Engineer: How does a helical minibinder grip a surface where exposed tryptophan, proline and leucine side chains lie among charged ones? The target is an M67 family peptidase from Candidatus Solibacter sp.

Its sequence is: MIRIEAAAWERMLEHARSCYPEEACGAMVGVRQDALKCVWSAVPLDNVWAGSRRSHYRVDPSELLGIERAAQQQGGEVLGIYHSHPDEEAYFSQTDLQNACPWYCYLVLSIRAGVFAGASGWQPDEDLSAAAEEPLWLPGASGEESKCPGS

The starting binder is: MRRFLDRPRRIVRRHFRRRGRKDKRGEFEMLDKMLDILNEIEDELMEMLEEAKSAGDVEKANMVQEMLDIVWLAKFLIILQMLKL

The predicted pose of the binder on its target:
Amino acid sequence: MIRIEAAAWERMLEHARSCYPEEACGAMVGVRQDALKCVWSAVPLDNVWAGSRRSHYRVDPSELLGIERAAQQQGGEVLGIYHSHPDEEAYFSQTDLQNACPWYCYLVLSIRAGVFAGASGWQPDEDLSAAAEEPLWLPGASGEESKCPGS
Amino acid sequence: MRRFLDRPRRIVRRHFRRRGRKDKRGEFEMLDKMLDILNEIEDELMEMLEEAKSAGDVEKANMVQEMLDIVWLAKFLIILQMLKL
């Protein structure tokens, strides 16, 4: 399960909308407890893909490691990556899988005509042969707010 | 104290056993051995960092942290290469 705190979710949405019609990407920071990935912070990253950013993203490893250091100082870690699909469904594509790290979880946000249109969470298997959809808890979906452990 | 990238390293080892190319085994083992060396360096740097913080030596603590950042980047790039083999 991927659970996202309200501030992190709002940051992801703002970032994805501002990057439209290009793919946004960023880090999800929080804590892992067995199958629970609890996201307490979203950190936008530059999409450094050299080609068309309407359909691809790439993250600079040095920038990501700076985020990892800051997360560890707060008792957390980088859990995974979020990215947006402009004018596409929120699904984990074969391109996304080919470029995945199996130790990260992934969140895909659909932005259609600049407006949020849905989200999905994904966990690649260790062989990168497929990704399983993760249950996703977003703020306001149930009308309840839940905080991450230790937040 | 959690060592950076231990979990990713375990995952990449399992991945290579199942999906890795046989002609890349030598390169994989060399990279994995380099991670052992970097882990030893990281352990020494973490000890130095704790000592500098305990002594209130801010300049030394900052220098040691910069060295740790370089080691972390090297480990991450090695793990990414191992994943591709």

Analyst: It has to cover the greasy groups without stranding the charges. The target offers a helix bearing P61, L65, E68 and R69, a loop with P102 and W103, and an acidic loop with E126 and D127. The binder faces these with its first and third helices. All structures here are computed, and every verdict on binding comes from a prediction, not a measurement. Each candidate is compared with the baseline, the best design so far, and replaces it only by improving on it.

Engineer: Take I11L, in the binder's first helix. I11 rests against the target's P102, W103 and E126.

Analyst: Predicted affinity decreases. Leucine keeps W103 and E126 but loses P102, and the binder's R19 leaves D127. The two isomers branch at different carbons, so shape probably matters here beyond greasiness.

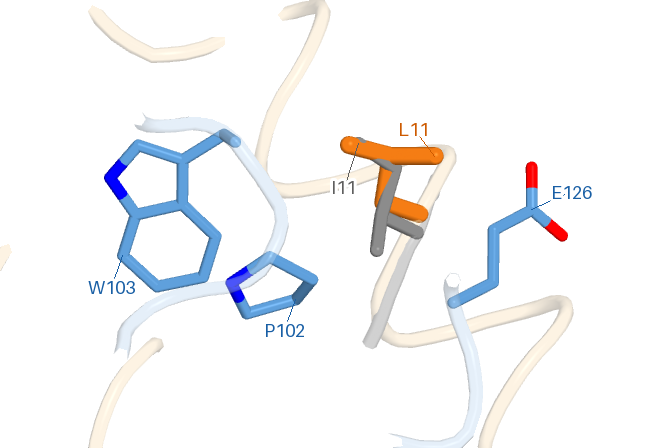
I11L beside P102, W103 and E126, with the old side chain gray, the new one orange and target residues blue. These views use one predicted model apiece and draw its polar contacts as dashes; a bond that most other predictions lack is treated as absent in the text.

Engineer: What about L73N, F76L and L77F together, in the third helix? L73 touches the target's L65, F76 covers P61 and L65, and L77 has no lasting contact.

Analyst: The combination is expected to hurt. N73 still meets L65, but neither L76 nor F77 settles against the target. Losing the aromatic cover over P61 and L65 is a plausible cause, though the substitutions cannot be separated.

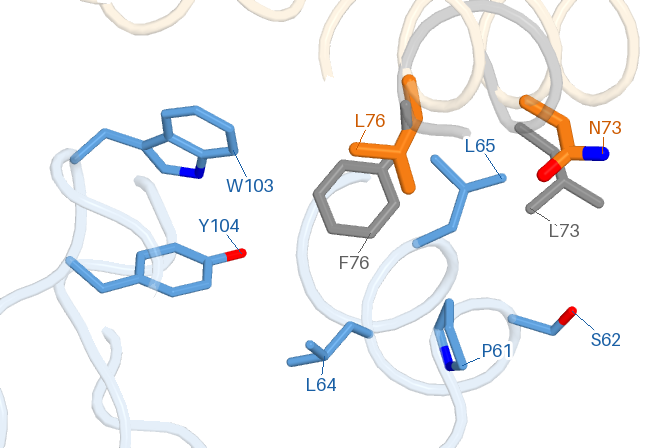
F76L and L73N, with target residues including P61, L65 and W103.

Engineer: And L73I alone, changing that leucine beside the target's L65?

Analyst: It is inferior by the score. I73 still touches L65, while the binder's Q65 loses the target's R69. Branching next to the backbone may suit this helical position less well, but the contacts give little explanation.

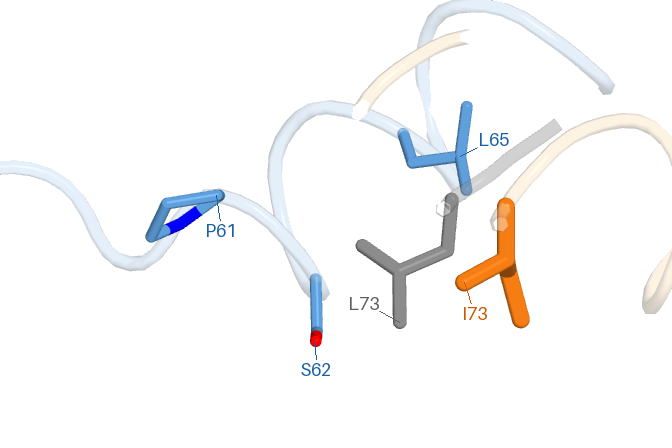
L73I with the target's P61, S62 and L65.

Engineer: L83I makes the same exchange near the binder's C terminus, where L83 meets P102, W103 and L128.

Analyst: Predicted affinity falls. I83 retains only P102. Leucine carries its bulk farther from the backbone, which probably lets it bridge the target's two loops.

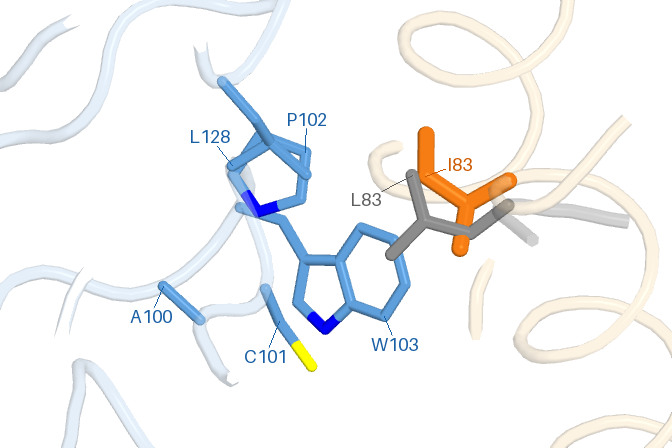
L83I with target residues including P102, W103 and L128.

Engineer: The next candidate has R25E, E44K and M46E, all in the second helix. None of the old residues is in regular contact with the target.

Analyst: Predicted affinity increases, and all three enter the baseline. The new residues also stay clear of the target, while the binder's R19 loses D127 and its W72 loses Q72, so contacts do not explain the gain. A changed charge distribution might favor the binder's fold, but no single substitution can be credited.

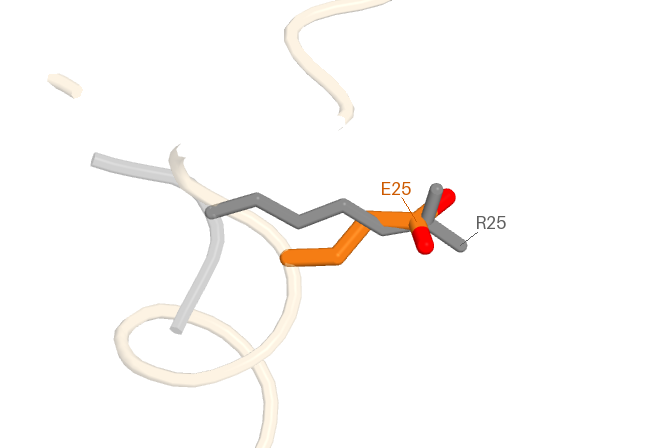
R25E, with no target residue near enough to be drawn.

Engineer: How about F4Y, F76L and L83V? In this baseline F4 lies against L65, E68 and Q72, F76 against P61 and L65, and L83 against P102, W103 and L128.

Analyst: That set is predicted to be strongly deleterious. Y4 loses Q72, L76 only grazes P61, and V83 no longer reaches L128. Shrinking two hydrophobic side chains likely loosens the third helix's fit, though the tyrosine may contribute too.

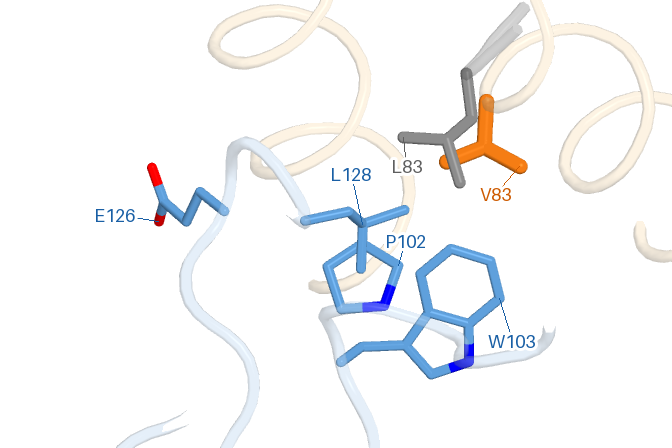
L83V with the target's P102, W103, E126 and L128.

Engineer: P8I changes a first-helix proline that sits against the target's W103.

Analyst: This substitution is predicted to be beneficial and joins the baseline. I8 also contacts W103, and the binder's M1 now lies along L65, E68 and R69, although R7 and H15 each give up a hydrogen bond. Isoleucine restores the backbone NH that proline lacks, so it may steady the helix while fitting the indole ring well.

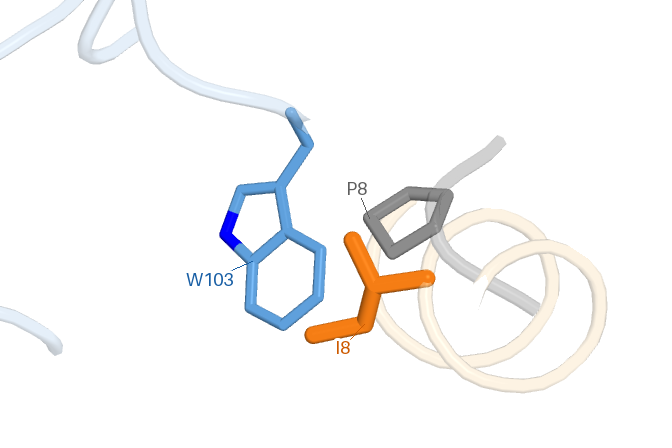
P8I next to the target's W103.

Engineer: Now F4Y, I8V and L73G. F4 currently touches E68, I8 touches W103, and L73 touches S62 and L65.

Analyst: Predicted affinity drops sharply. Y4 makes hydrogen bonds to E68 and W103, and V8 keeps W103, but G73 hardly reaches L65 and M1 slips off L65, E68 and R69. Glycine removes a side chain and tends to weaken helices, making it a suspect, though it is not isolated here.

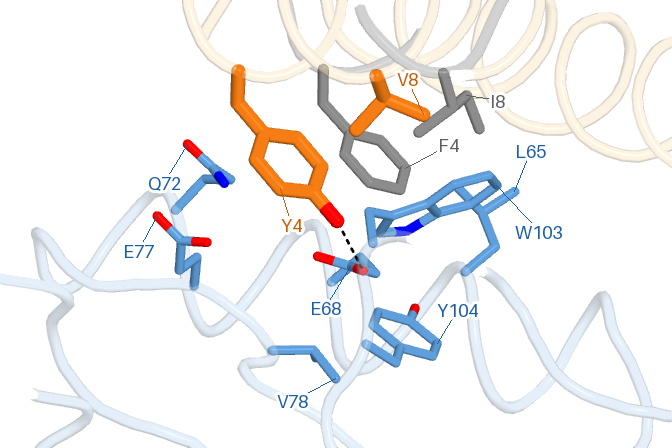
F4Y and I8V, with target residues including E68, E77 and W103.

Engineer: What of F4K, D69Y and L83Y? F4 meets E68, the binder's D69 forms a salt bridge with the target's R69, and L83 contacts C101, P102 and W103.

Analyst: They are expected to hurt badly. K4 pairs with E68 and E77, Y69 trades the salt bridge for contact with L65 and R69, and Y83 hydrogen-bonds to the E126 backbone. However, both Y83 and I11 lose W103. The new polar bonds may be poor compensation for uncovering that ring.

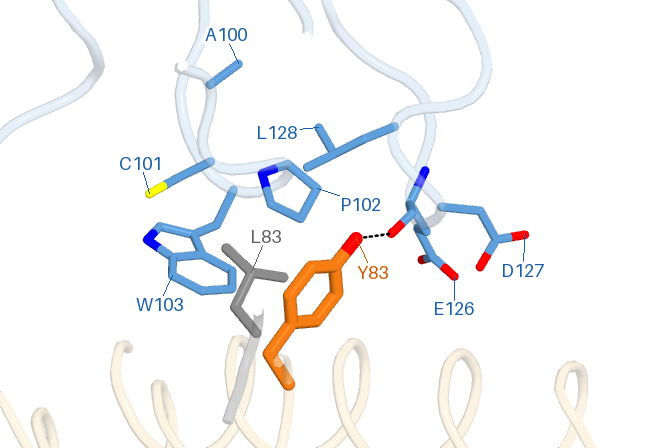
L83Y with target residues including P102, W103, E126 and L128.

Engineer: L77Q puts a polar side chain where the binder's leucine now touches P61.

Analyst: It is predicted to be neutral, so the baseline keeps leucine. Q77 only brushes P61, which suggests that this contact is peripheral and contributes little.

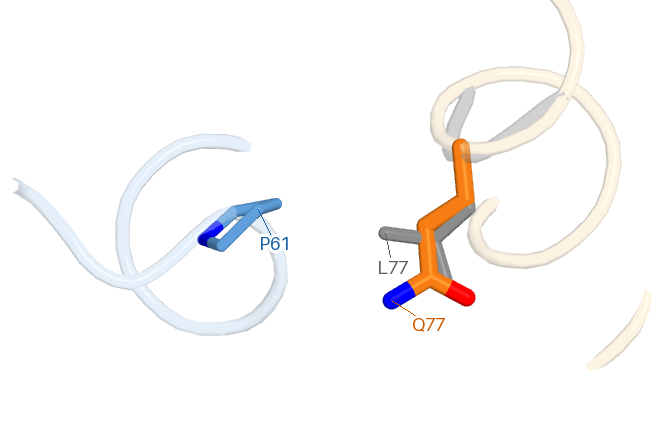
L77Q near the target's P61.

Engineer: And I8M, at the isoleucine lying against W103?

Analyst: Predicted affinity decreases. M8 still contacts W103, and L83 even gains L128, so the contacts do not account for it. Methionine also lacks proline's backbone restriction, which hints that isoleucine's compact, less flexible side chain is part of its advantage.

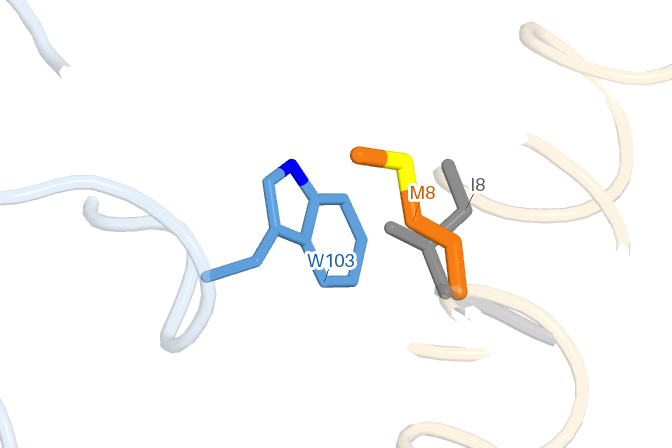
I8M next to the target's W103.

Engineer: Consider I11S, D69N and F76K. I11 contacts P102 and W103, D69 pairs with R69, and F76 covers P61 and L65.

Analyst: The candidate is far inferior by the score. The prediction cannot place it reliably on the target, so there are no new contacts to read. Making two hydrophobic positions polar while neutralizing a salt-bridge partner probably removes too much at once.

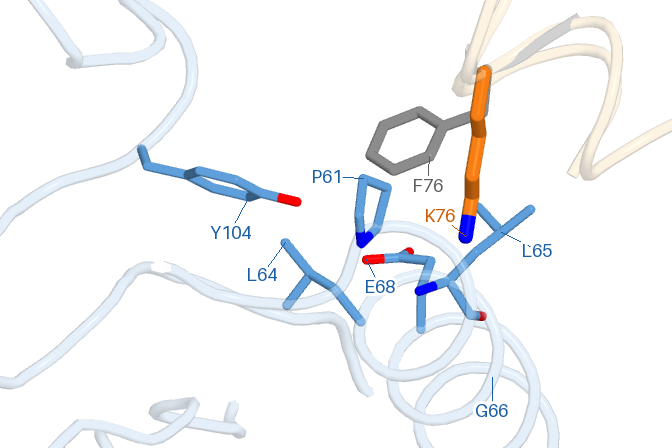
F76K laid onto the baseline's pose, with target residues including P61, L65 and E68.

Engineer: I11F puts an aromatic ring in place of the isoleucine beside P102 and W103.

Analyst: Predicted affinity falls steeply, even though F11 keeps both partners and adds E126. Contacts alone do not explain that. Since leucine also fares worse here, the spot may need isoleucine's particular shape.

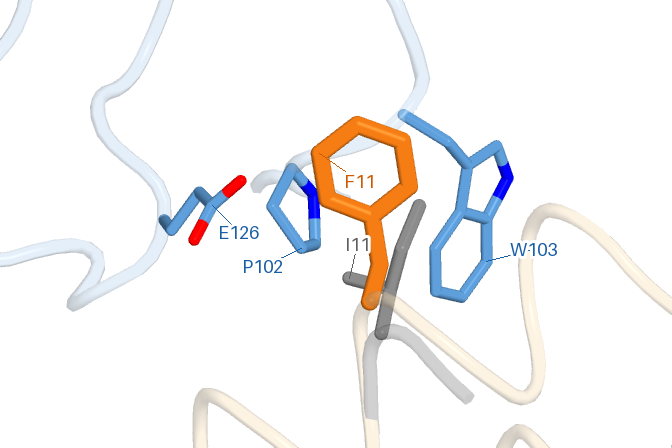
I11F with the target's P102, W103 and E126.

Engineer: What happens with M1A, I79Y and L80I? M1 lies along L65, E68 and R69, with a backbone hydrogen bond to Q72. I79 just skims W103, and L80 touches P61 and W103.

Analyst: Together they are predicted to be highly deleterious, and no dependable binding arrangement emerges. Trimming M1 while reshaping two side chains near W103 could disturb both contact regions, but the blame cannot be divided.

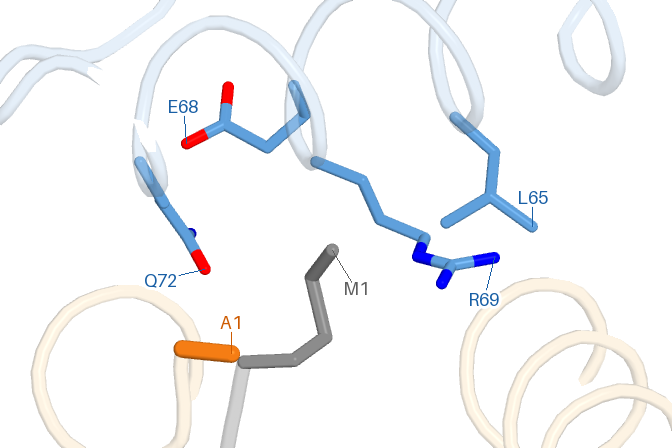
M1A with the target's L65, E68, R69 and Q72.

Engineer: F4R places a positive charge where phenylalanine touches the target's E68.

Analyst: It is expected to hurt. R4 does form salt bridges with E68 and E77, plus a hydrogen bond to the V78 backbone. Those bonds may not repay the cost of pulling charges from water and ordering a flexible side chain. Lysine makes similar pairs in a candidate that also loses, though alongside other substitutions.

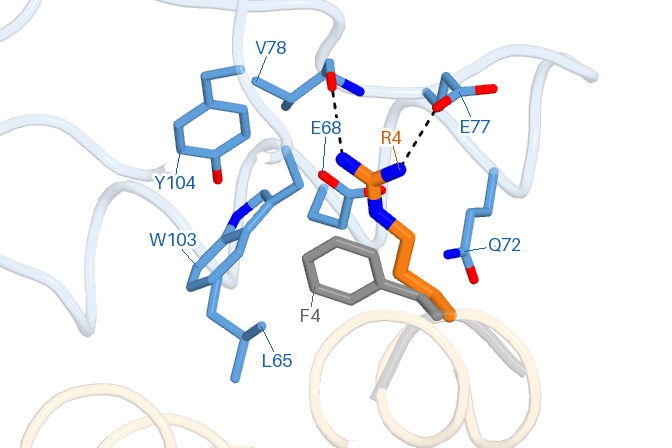
F4R with target residues including E68, E77 and V78.

Engineer: Then there is H15Y. H15 hydrogen-bonds to the target's E126 backbone and rests against D127 and L128.

Analyst: Predicted affinity is essentially unchanged, and histidine stays. Y15 keeps D127 and L128 without the hydrogen bond. Either that bond is worth little, or the larger ring makes up for it.

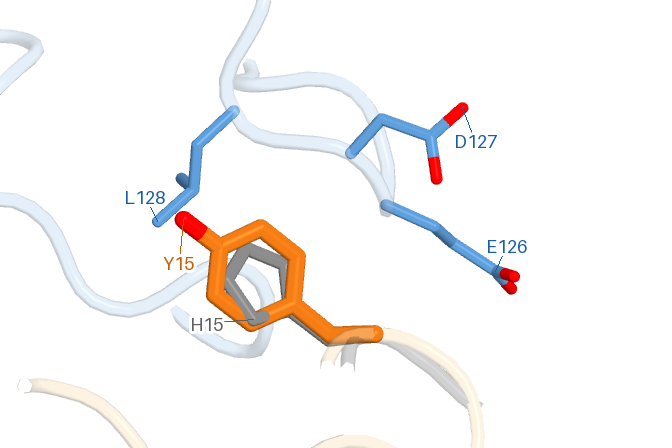
H15Y with the target's E126, D127 and L128.

Engineer: What does L80A do? L80 spans the target's P61 and W103.

Analyst: Predicted affinity decreases greatly. A80 has no persistent target contact, and L83 loses C101, while F76 picks up W103. As a lone substitution, this is good evidence that leucine fills an important space between the target's helix and its tryptophan loop.

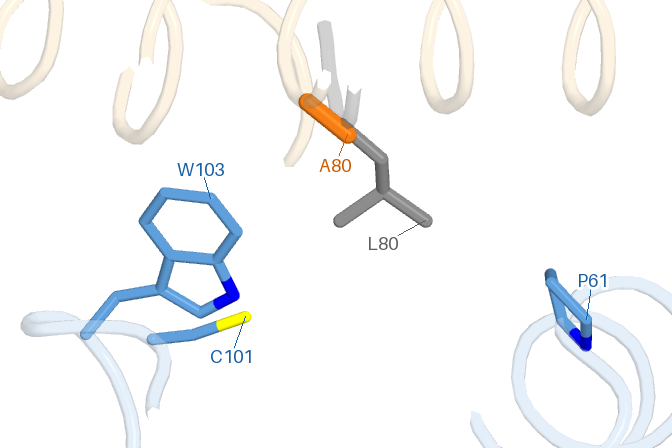
L80A with the target's P61, C101 and W103.

Engineer: And R14Q, L73F and L80M? R14 forms a salt bridge with E126, L73 touches S62 and L65, and L80 touches P61 and W103.

Analyst: This candidate is much inferior by the score, and its position on the target is too uncertain to interpret. It removes a charge pair and reshapes two hydrophobic contacts, any of which could matter.

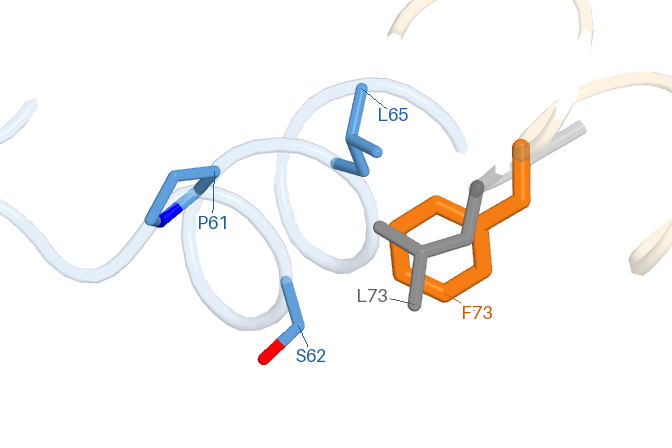
L73F with the target's P61, S62 and L65.

Engineer: Which design comes out best overall?

Analyst: The one carrying P8I, R25E, E44K and M46E. Its predicted affinity is far higher than the starting binder's, and its interface is modelled with confidence.

Its sequence is: MRRFLDRIRRIVRRHFRRRGRKDKEGEFEMLDKMLDILNEIEDKLEEMLEEAKSAGDVEKANMVQEMLDIVWLAKFLIILQMLKL

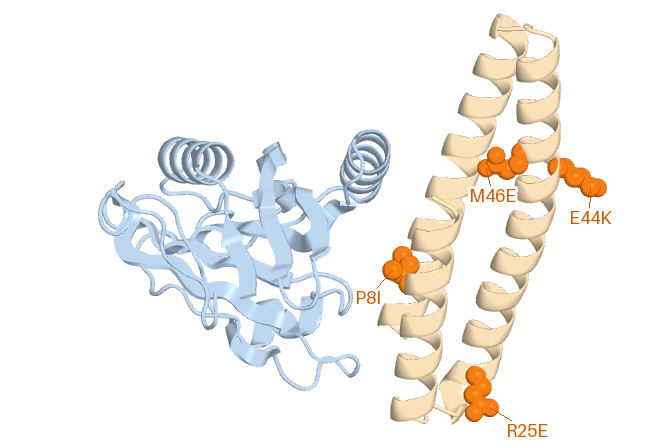
The whole final complex, with the target pale blue, the binder pale orange and the side chains that differ from the start as orange spheres.

Engineer: So what does this target want from a binder?

Analyst: The predictions favor closely fitted hydrophobic side chains around the target's W103 and P102: isoleucine at binder positions 8 and 11 and leucine at 80 and 83, with V12 alongside. On the target's helix they favor L73 against L65 and phenylalanine over arginine at position 4. F76 and M1 also cover that helix, though they change only in combinations.

Around this patch, the best model pairs the binder's R14 and R18 with the acidic loop, R7 with E77 and D69 with R69, but none of these pairs is tested alone. Position 15 tolerates tyrosine and position 77 glutamine, and the second helix can affect predicted affinity without touching the target.

The predictions argue against proline or methionine at 8, a bulky ring at 11 and a small side chain at 80. They also disfavor treating leucine and isoleucine as interchangeable, or giving up a fitted hydrophobic contact simply to add salt bridges.